# A nanobody against plant ribosomal protein L14

The surface this nanobody covered was a patch of leucine-rich strands, flanked by loops and by a helix carrying a methionine and a glutamate. It belonged to 60S ribosomal protein L14 from flowering plants. Every structure and every effect on binding here came from prediction, not measurement.

Target sequence: MRYVEIGRLALVNYGKEYGRLLVIVDVIDQNKALVDAPDMVRSQMNLKRLSLTDIKIDIKRVPKKRALIEAMETAEGWNYQAGACKTQKGE

Starting nanobody: EVKLVESGGGLVQPGGSLRLSCAASGSLSSFLIVGWYRQTPGKQRDLVADILSGGHTKYGDSVKGRFTISRDNTKNTVYLQMNSLKPEDTAVYYCYGRKGFRKYYWGQGTQVTVSS

Folding the sequences together gives this model.
């Protein structure tokens, strides 16, 4: 089951932003959510514009942009930031 | 490993039809977006059509009404039915899929040439 919840990935399903992938970072009310992605300004969006995906990432409500990006990278298996914070820069 | 393989391209006369297929090596239902772009030499890839996991579709203005995208998750295949083909439809057609924010996948491309 796909629920409207914090950490749910969704696609904008009509209008100018059609096809944009974003994350629900807060549920404002029964009709609106706060949404964000690495390349957008965090904003409110009507839930009717959103098609929920099966993907949910583990985040707190209304995370800092940096924390959101890190959670997305971790969920997608990018090893660039994994564990060893200085390894990639340690030259 | 995810792979997308196009087929069905070729040479066709103006007014003709072609059906492109894109076979996915994994489950097609796991893609958030699947679709088709096309590219002519010296130009950027242009959206032809895509379909979201929720079923919504979008078409490029120049192909609307002539092309139809569909998918068959049981066959792991995305189709592009191209009707009423015109010389300006000549391009390399690429299947593409998106599984996440940085998980984009492209096929090798298939040439479509519309010429008398």
């Amino acid at each position: 089951m796909r629920y409207v919840e914090i950490g749910r990935l969704a696609l904008v399903n009509y209008g100018k932003e059609y096809g944009r992938l974003l994350v629900i970072v807060d549920v404002i009310d029964q009709n609106k959510a706060l949404v964000d992605a690495p390349d957008m300004v965090r904003s409110q969006m009507n839930l009717k514009r959103l098609s929920l995906t099966d993907i949910k990432i583990d985040i707190k409500r209304v995370p800092k942009k940096r924390a959101l990006i890190e959670a997305m990278e971790t969920a997608e298996g990018w090893n660039y930031q994994a564990g060893a914070c200085k390894t990639q820069k340690g030259e | 490993e995810v792979k997308l393989v196009e087929s069905g391209g070729g040479l066709v006369q103006p007014g003709g039809s072609l059906r492109l297929s894109c076979a996915a090596s994994g489950s097609l239902s796991s893609f958030l977006i699947v679709g088709w772009y096309r590219q002519t030499p010296g130009k950027q890839r242009d959206l032809v059509a895509d379909i979201l996991s929720g079923g919504h579709t979008k078409y490029g203005d120049s192909v609307k009404g002539r092309f139809t995208i569909s998918r068959d998750n049981t066959k792991n295949t995305v189709y592009l039915q191209m009707n009423s083909l015109k010389p300006e439809d000549t391009a390399v057609y690429y299947c593409y899929g998106r599984k996440g924010f940085r998980k984009y996948y492209w096929g090798q491309g298939t040439q479509v040439t519309v010429s008398s």

Numbering runs sequentially along each chain, without an antibody scheme. Each design was built on, and compared with, the best so far, called the reference.

## CDR1 and the target's strands

The predicted effect of p.Leu32Ile on binding was favorable. Binder Leu32 lay against target Leu21, Thr53 and Ile55; isoleucine kept these neighbors and added Leu11. Its earlier branch point probably suited this hydrophobic patch, and the design became the reference.

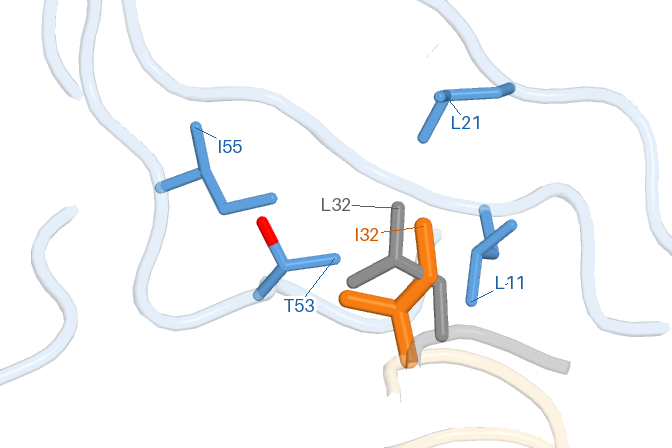
The p.Leu32Ile edit (old side chain gray, new orange) with target Leu11, Leu21, Thr53 and Ile55 (blue). Each close-up shows one of several predicted models, with close polar atoms joined by dashes; the description keeps to bonds found in a majority of the models.

## The CDR3 and CDR2 contacts

With p.Arg98Thr and p.Phe101Thr, predicted affinity fell steeply. Binder Arg98 had rested on target Leu21, while Phe101 had nestled among target Leu9, Leu21, Val23, Pro38, Met72 and Glu76. The variant could not be placed reliably. Small threonines may have left this surface uncovered, though neither edit was isolated.

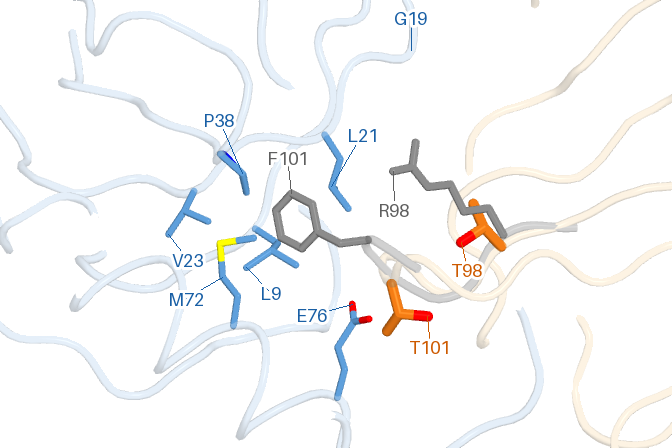
The p.Arg98Thr and p.Phe101Thr edits, laid onto the earlier pose, with target Leu9, Leu21, Val23, Met72 and Glu76.

As a result of p.Arg102Leu, computed affinity decreased sharply. Binder Arg102 had a backbone hydrogen bond with target Glu76 and leaned on Trp78. Leucine preserved both and also pressed against target Glu76 and Lys86, so the contacts did not explain the loss.

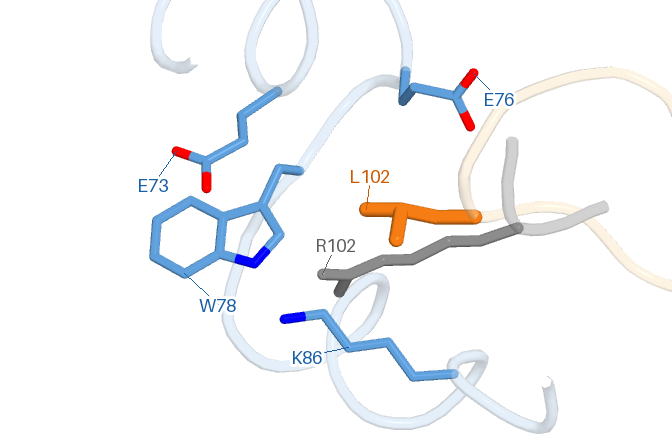
The p.Arg102Leu edit with target Glu73, Glu76, Trp78 and Lys86.

Then p.His56Asn: a much worse binder, by prediction. Binder His56 had lain against target Asn13, with a hydrogen bond to Ser51 and a backbone one to Tyr18. Asparagine left the pose uncertain, perhaps because it can form hydrogen bonds but lacks a ring's broad face.

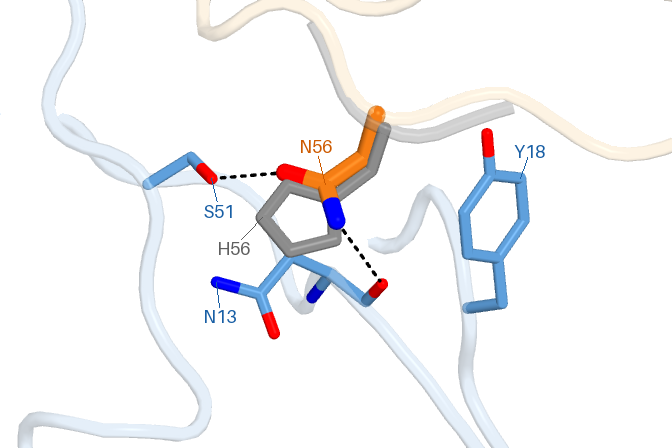
The p.His56Asn edit with target Asn13, Tyr18 and Ser51.

The modelled effect of p.Gly100Pro with p.Phe101Leu was strongly unfavorable. Binder Gly100 had only grazed target Leu21 and Glu76, beside the well-surrounded Phe101, and no trustworthy pose emerged after the edits. Proline could have constrained the loop, or leucine could have covered too little.

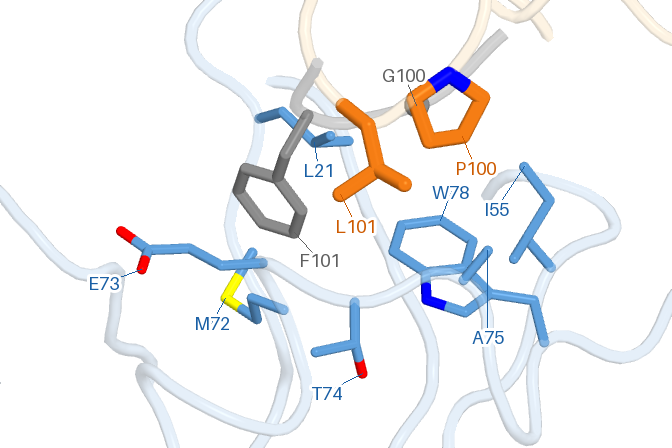
The p.Gly100Pro and p.Phe101Leu edits with target Leu21, Ile55, Met72 and Trp78.

## Around target Tyr18 and Gly19

Through p.Ile33Gln and p.Ile51Thr, predicted affinity rose. Binder Ile33 had sat against target Leu11, whereas glutamine merely brushed Leu11, Tyr18 and Gly19. Binder position 51 went from no lasting contact to skimming target Tyr18.

Elsewhere, binder Arg98 gained a hydrogen bond to the target's Gly19 backbone, and Phe101 let go of target Pro38. The benefit may therefore have been indirect, and neither edit could be credited alone. Both entered the reference.

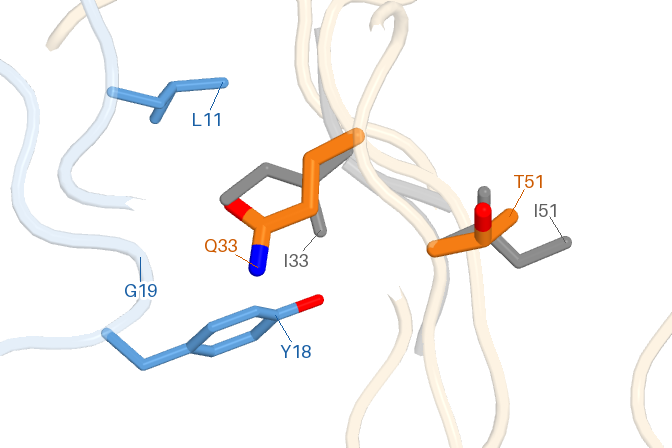
The p.Ile33Gln and p.Ile51Thr edits with target Leu11, Tyr18 and Gly19.

Following p.Leu52Tyr, expected affinity decreased. Binder Leu52 had fitted against target Leu11, Asn13 and Tyr18. Tyrosine kept these, reached target Val12 and Ser51, and hydrogen-bonded to the backbone of Val12 and Gly19. The added contacts did not account for the decline, although the ring may have been too bulky.

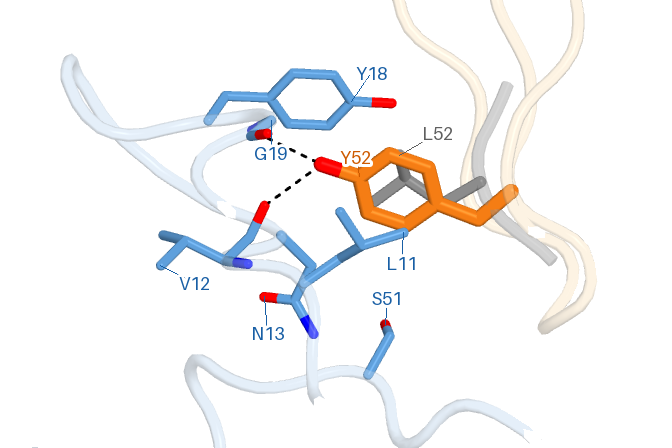
The p.Leu52Tyr edit with target Leu11, Val12, Asn13, Tyr18, Gly19 and Ser51.

## Target Glu76 and the neighboring sites

Next, p.Arg98Ile with p.Arg102Lys: a far weaker predicted binder. Unlike binder Arg98, isoleucine held neither target Gly19 nor Leu21. Lys102 traded arginine's contacts, now with target Glu76 and Tyr80, for Trp78 and Asn79. The pose moved, and binder Phe101 lost target Glu76. Keeping a positive charge at 102 did not preserve the arrangement, though either edit could have disturbed it.

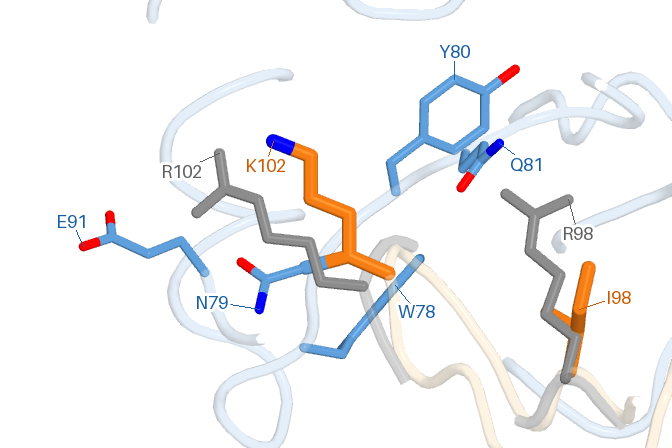
The p.Arg98Ile and p.Arg102Lys edits, with the old binder laid onto the new pose, near target Trp78, Asn79 and Tyr80.

The computed effect of p.Phe101Val was unfavorable. The phenylalanine had spanned target Leu9, Leu21, Leu22, Val23, Met72 and Glu76; valine retained only Glu76, including the backbone hydrogen bond. The binder shifted, and its Arg98 left target Leu21. Valine was hydrophobic but apparently too short to reach the patch.

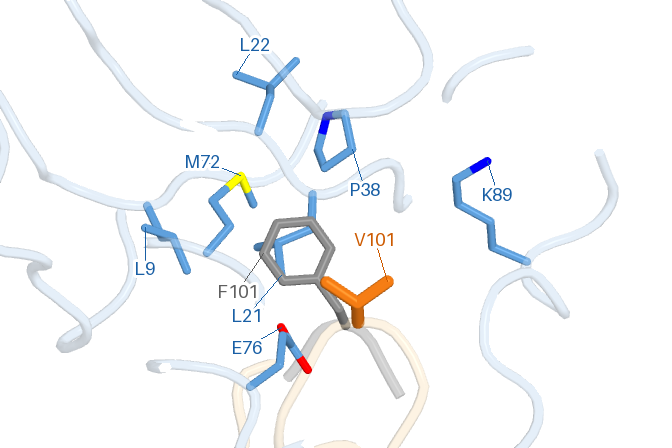
The p.Phe101Val edit with target Leu9, Leu21, Leu22, Met72 and Glu76.

When p.Gln33Ser and p.Lys99Val were introduced, modelled affinity fell. Serine gave up glutamine's faint contacts with target Leu11, Tyr18 and Gly19, while valine, like lysine, only skirted target Ile55. Binder Ile32 lost Ile55, and Phe101 lost its backbone bond to target Glu76. These peripheral positions may have helped to seat their neighbors.

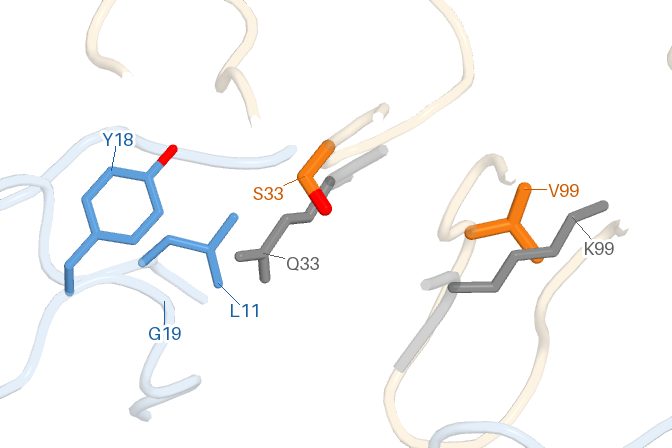
The p.Gln33Ser and p.Lys99Val edits with target Leu11, Tyr18 and Gly19.

After p.His56Tyr, predicted affinity held about level, and the reference stayed. Tyrosine kept histidine's contact with target Asn13 and backbone bond to Tyr18, but rested against Ser51 instead of hydrogen-bonding to it. Together with the asparagine result, this suggested that a ring mattered here.

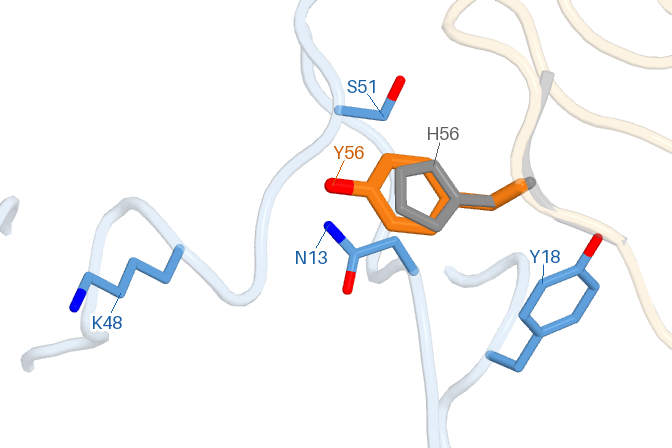
The p.His56Tyr edit with target Asn13, Tyr18, Lys48 and Ser51.

Then p.Arg102Pro: a much poorer binder in the model. Proline touched target Trp78 but lost arginine's contact with Tyr80 and backbone bond to Glu76. Binder Phe101 lost its own bond to Glu76 too. Proline has no backbone NH and restricts the chain's shape, which plausibly disrupted this stretch.

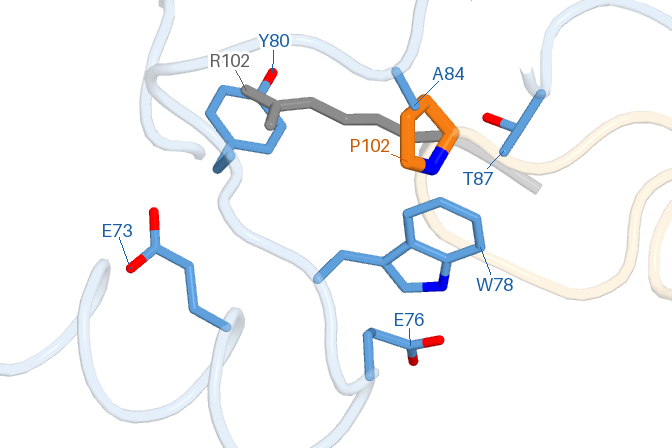
The p.Arg102Pro edit with target Glu76, Trp78 and Tyr80.

## CDR1 and CDR2 along the strands

The expected effect of p.Ile32Leu with p.Lys58Asn was unfavorable. Restoring leucine removed the contact with target Leu11, while binder Asn58 lay against target Tyr18 as lysine had. This agreed with the earlier preference for isoleucine, although the asparagine may have contributed.

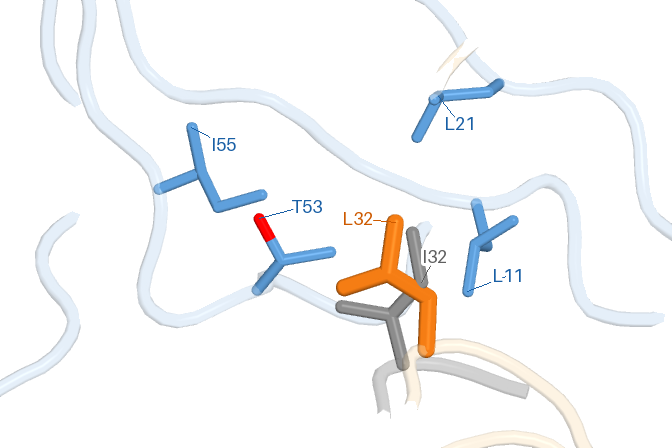
The p.Ile32Leu edit with target Leu11, Leu21, Thr53 and Ile55.

With p.Leu52Ile and p.Arg102Thr, computed affinity held roughly steady, and neither was kept. Isoleucine matched leucine's contacts with target Leu11, Asn13 and Tyr18. Threonine lost target Tyr80 but kept the backbone bond to Glu76 and added a side-chain hydrogen bond to it. That may be why it was tolerated, at least in this pairing, where leucine and proline were not.

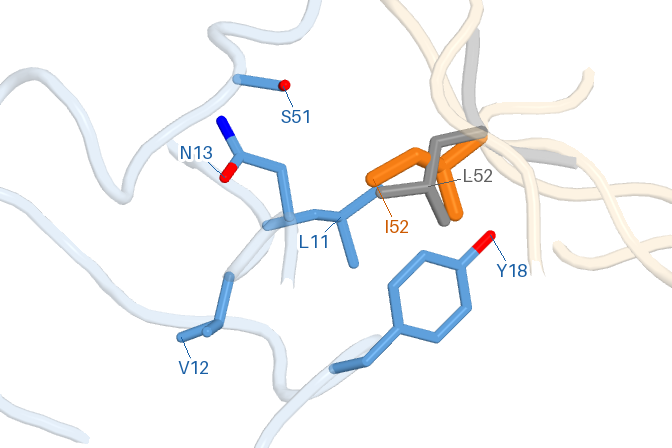
The p.Leu52Ile edit with target Leu11, Val12, Asn13, Tyr18 and Ser51.

As a result of p.Ser53Thr, predicted affinity increased. Binder Ser53 had made only glancing contact with target Arg2 and Leu52. Threonine hydrogen-bonded to Arg2 and settled against the target's own Thr53. Its extra methyl group probably supplied packing and steadied the hydroxyl, and this design became the reference.

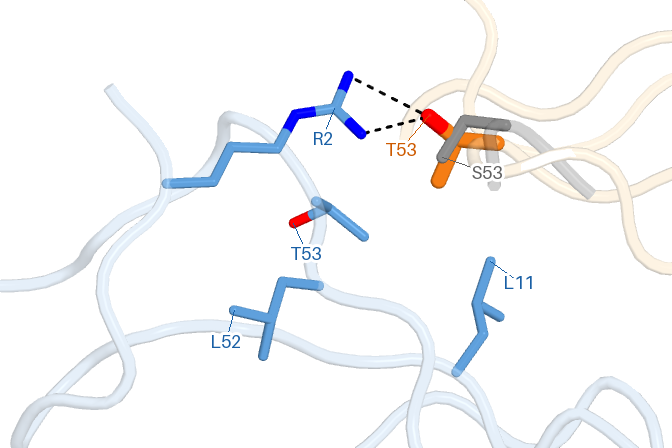
The p.Ser53Thr edit with target Arg2, Leu11, Leu52 and Thr53.

Then p.Ile32Glu: a far worse predicted binder. Glutamate abandoned isoleucine's contacts with target Leu11, Leu21, Thr53 and Ile55 for Gly19. The pose changed, and binder Thr53 lost its bond to target Arg2. Burying a charge on this largely nonpolar patch was probably too costly.

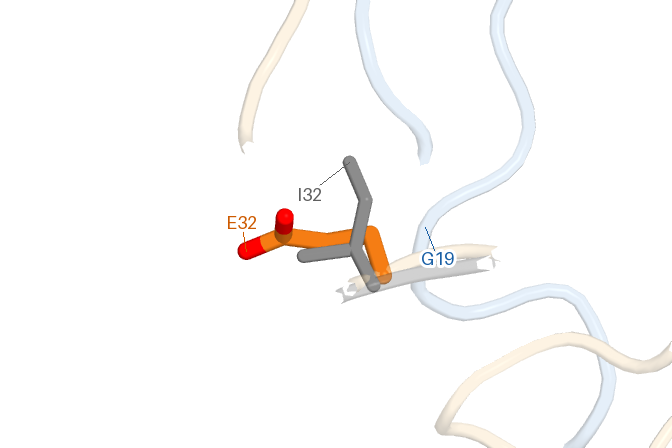
The p.Ile32Glu edit, with the old binder laid onto the new pose, near target Gly19.

## The whole interface

The best design carried p.Leu32Ile, p.Ile33Gln, p.Ile51Thr and p.Ser53Thr. It was predicted to bind far better than the starting nanobody, with a confidently modelled interface.

Final nanobody: EVKLVESGGGLVQPGGSLRLSCAASGSLSSFIQVGWYRQTPGKQRDLVADTLTGGHTKYGDSVKGRFTISRDNTKNTVYLQMNSLKPEDTAVYYCYGRKGFRKYYWGQGTQVTVSS

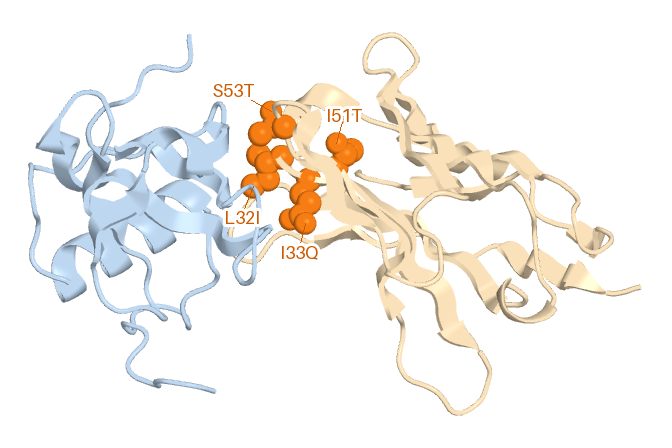
The final complex, with the target pale blue, the binder pale orange and the side chains that differ from the start as orange spheres.

The predictions favored hydrophobic cover for the target's strands: isoleucine at binder position 32 over target Leu11, Leu21, Thr53 and Ile55, and phenylalanine at 101 against target Leu9, Leu21 and Met72. In CDR2, they favored a medium aliphatic side chain at 52, threonine at 53 facing target Arg2, and histidine or tyrosine at 56. Binder Asp50 and Lys58 also held target Tyr18.

They supported Gln33 and Thr51 as a pair, and keeping Arg98, although it was never edited alone. Binder residues 101 to 103 gripped target Glu76, with arginine or possibly threonine suiting 102. The edits to avoid, by these predictions, were a negative charge at 32, tyrosine at 52, asparagine at 56, a smaller side chain at 101, and leucine or proline at 102.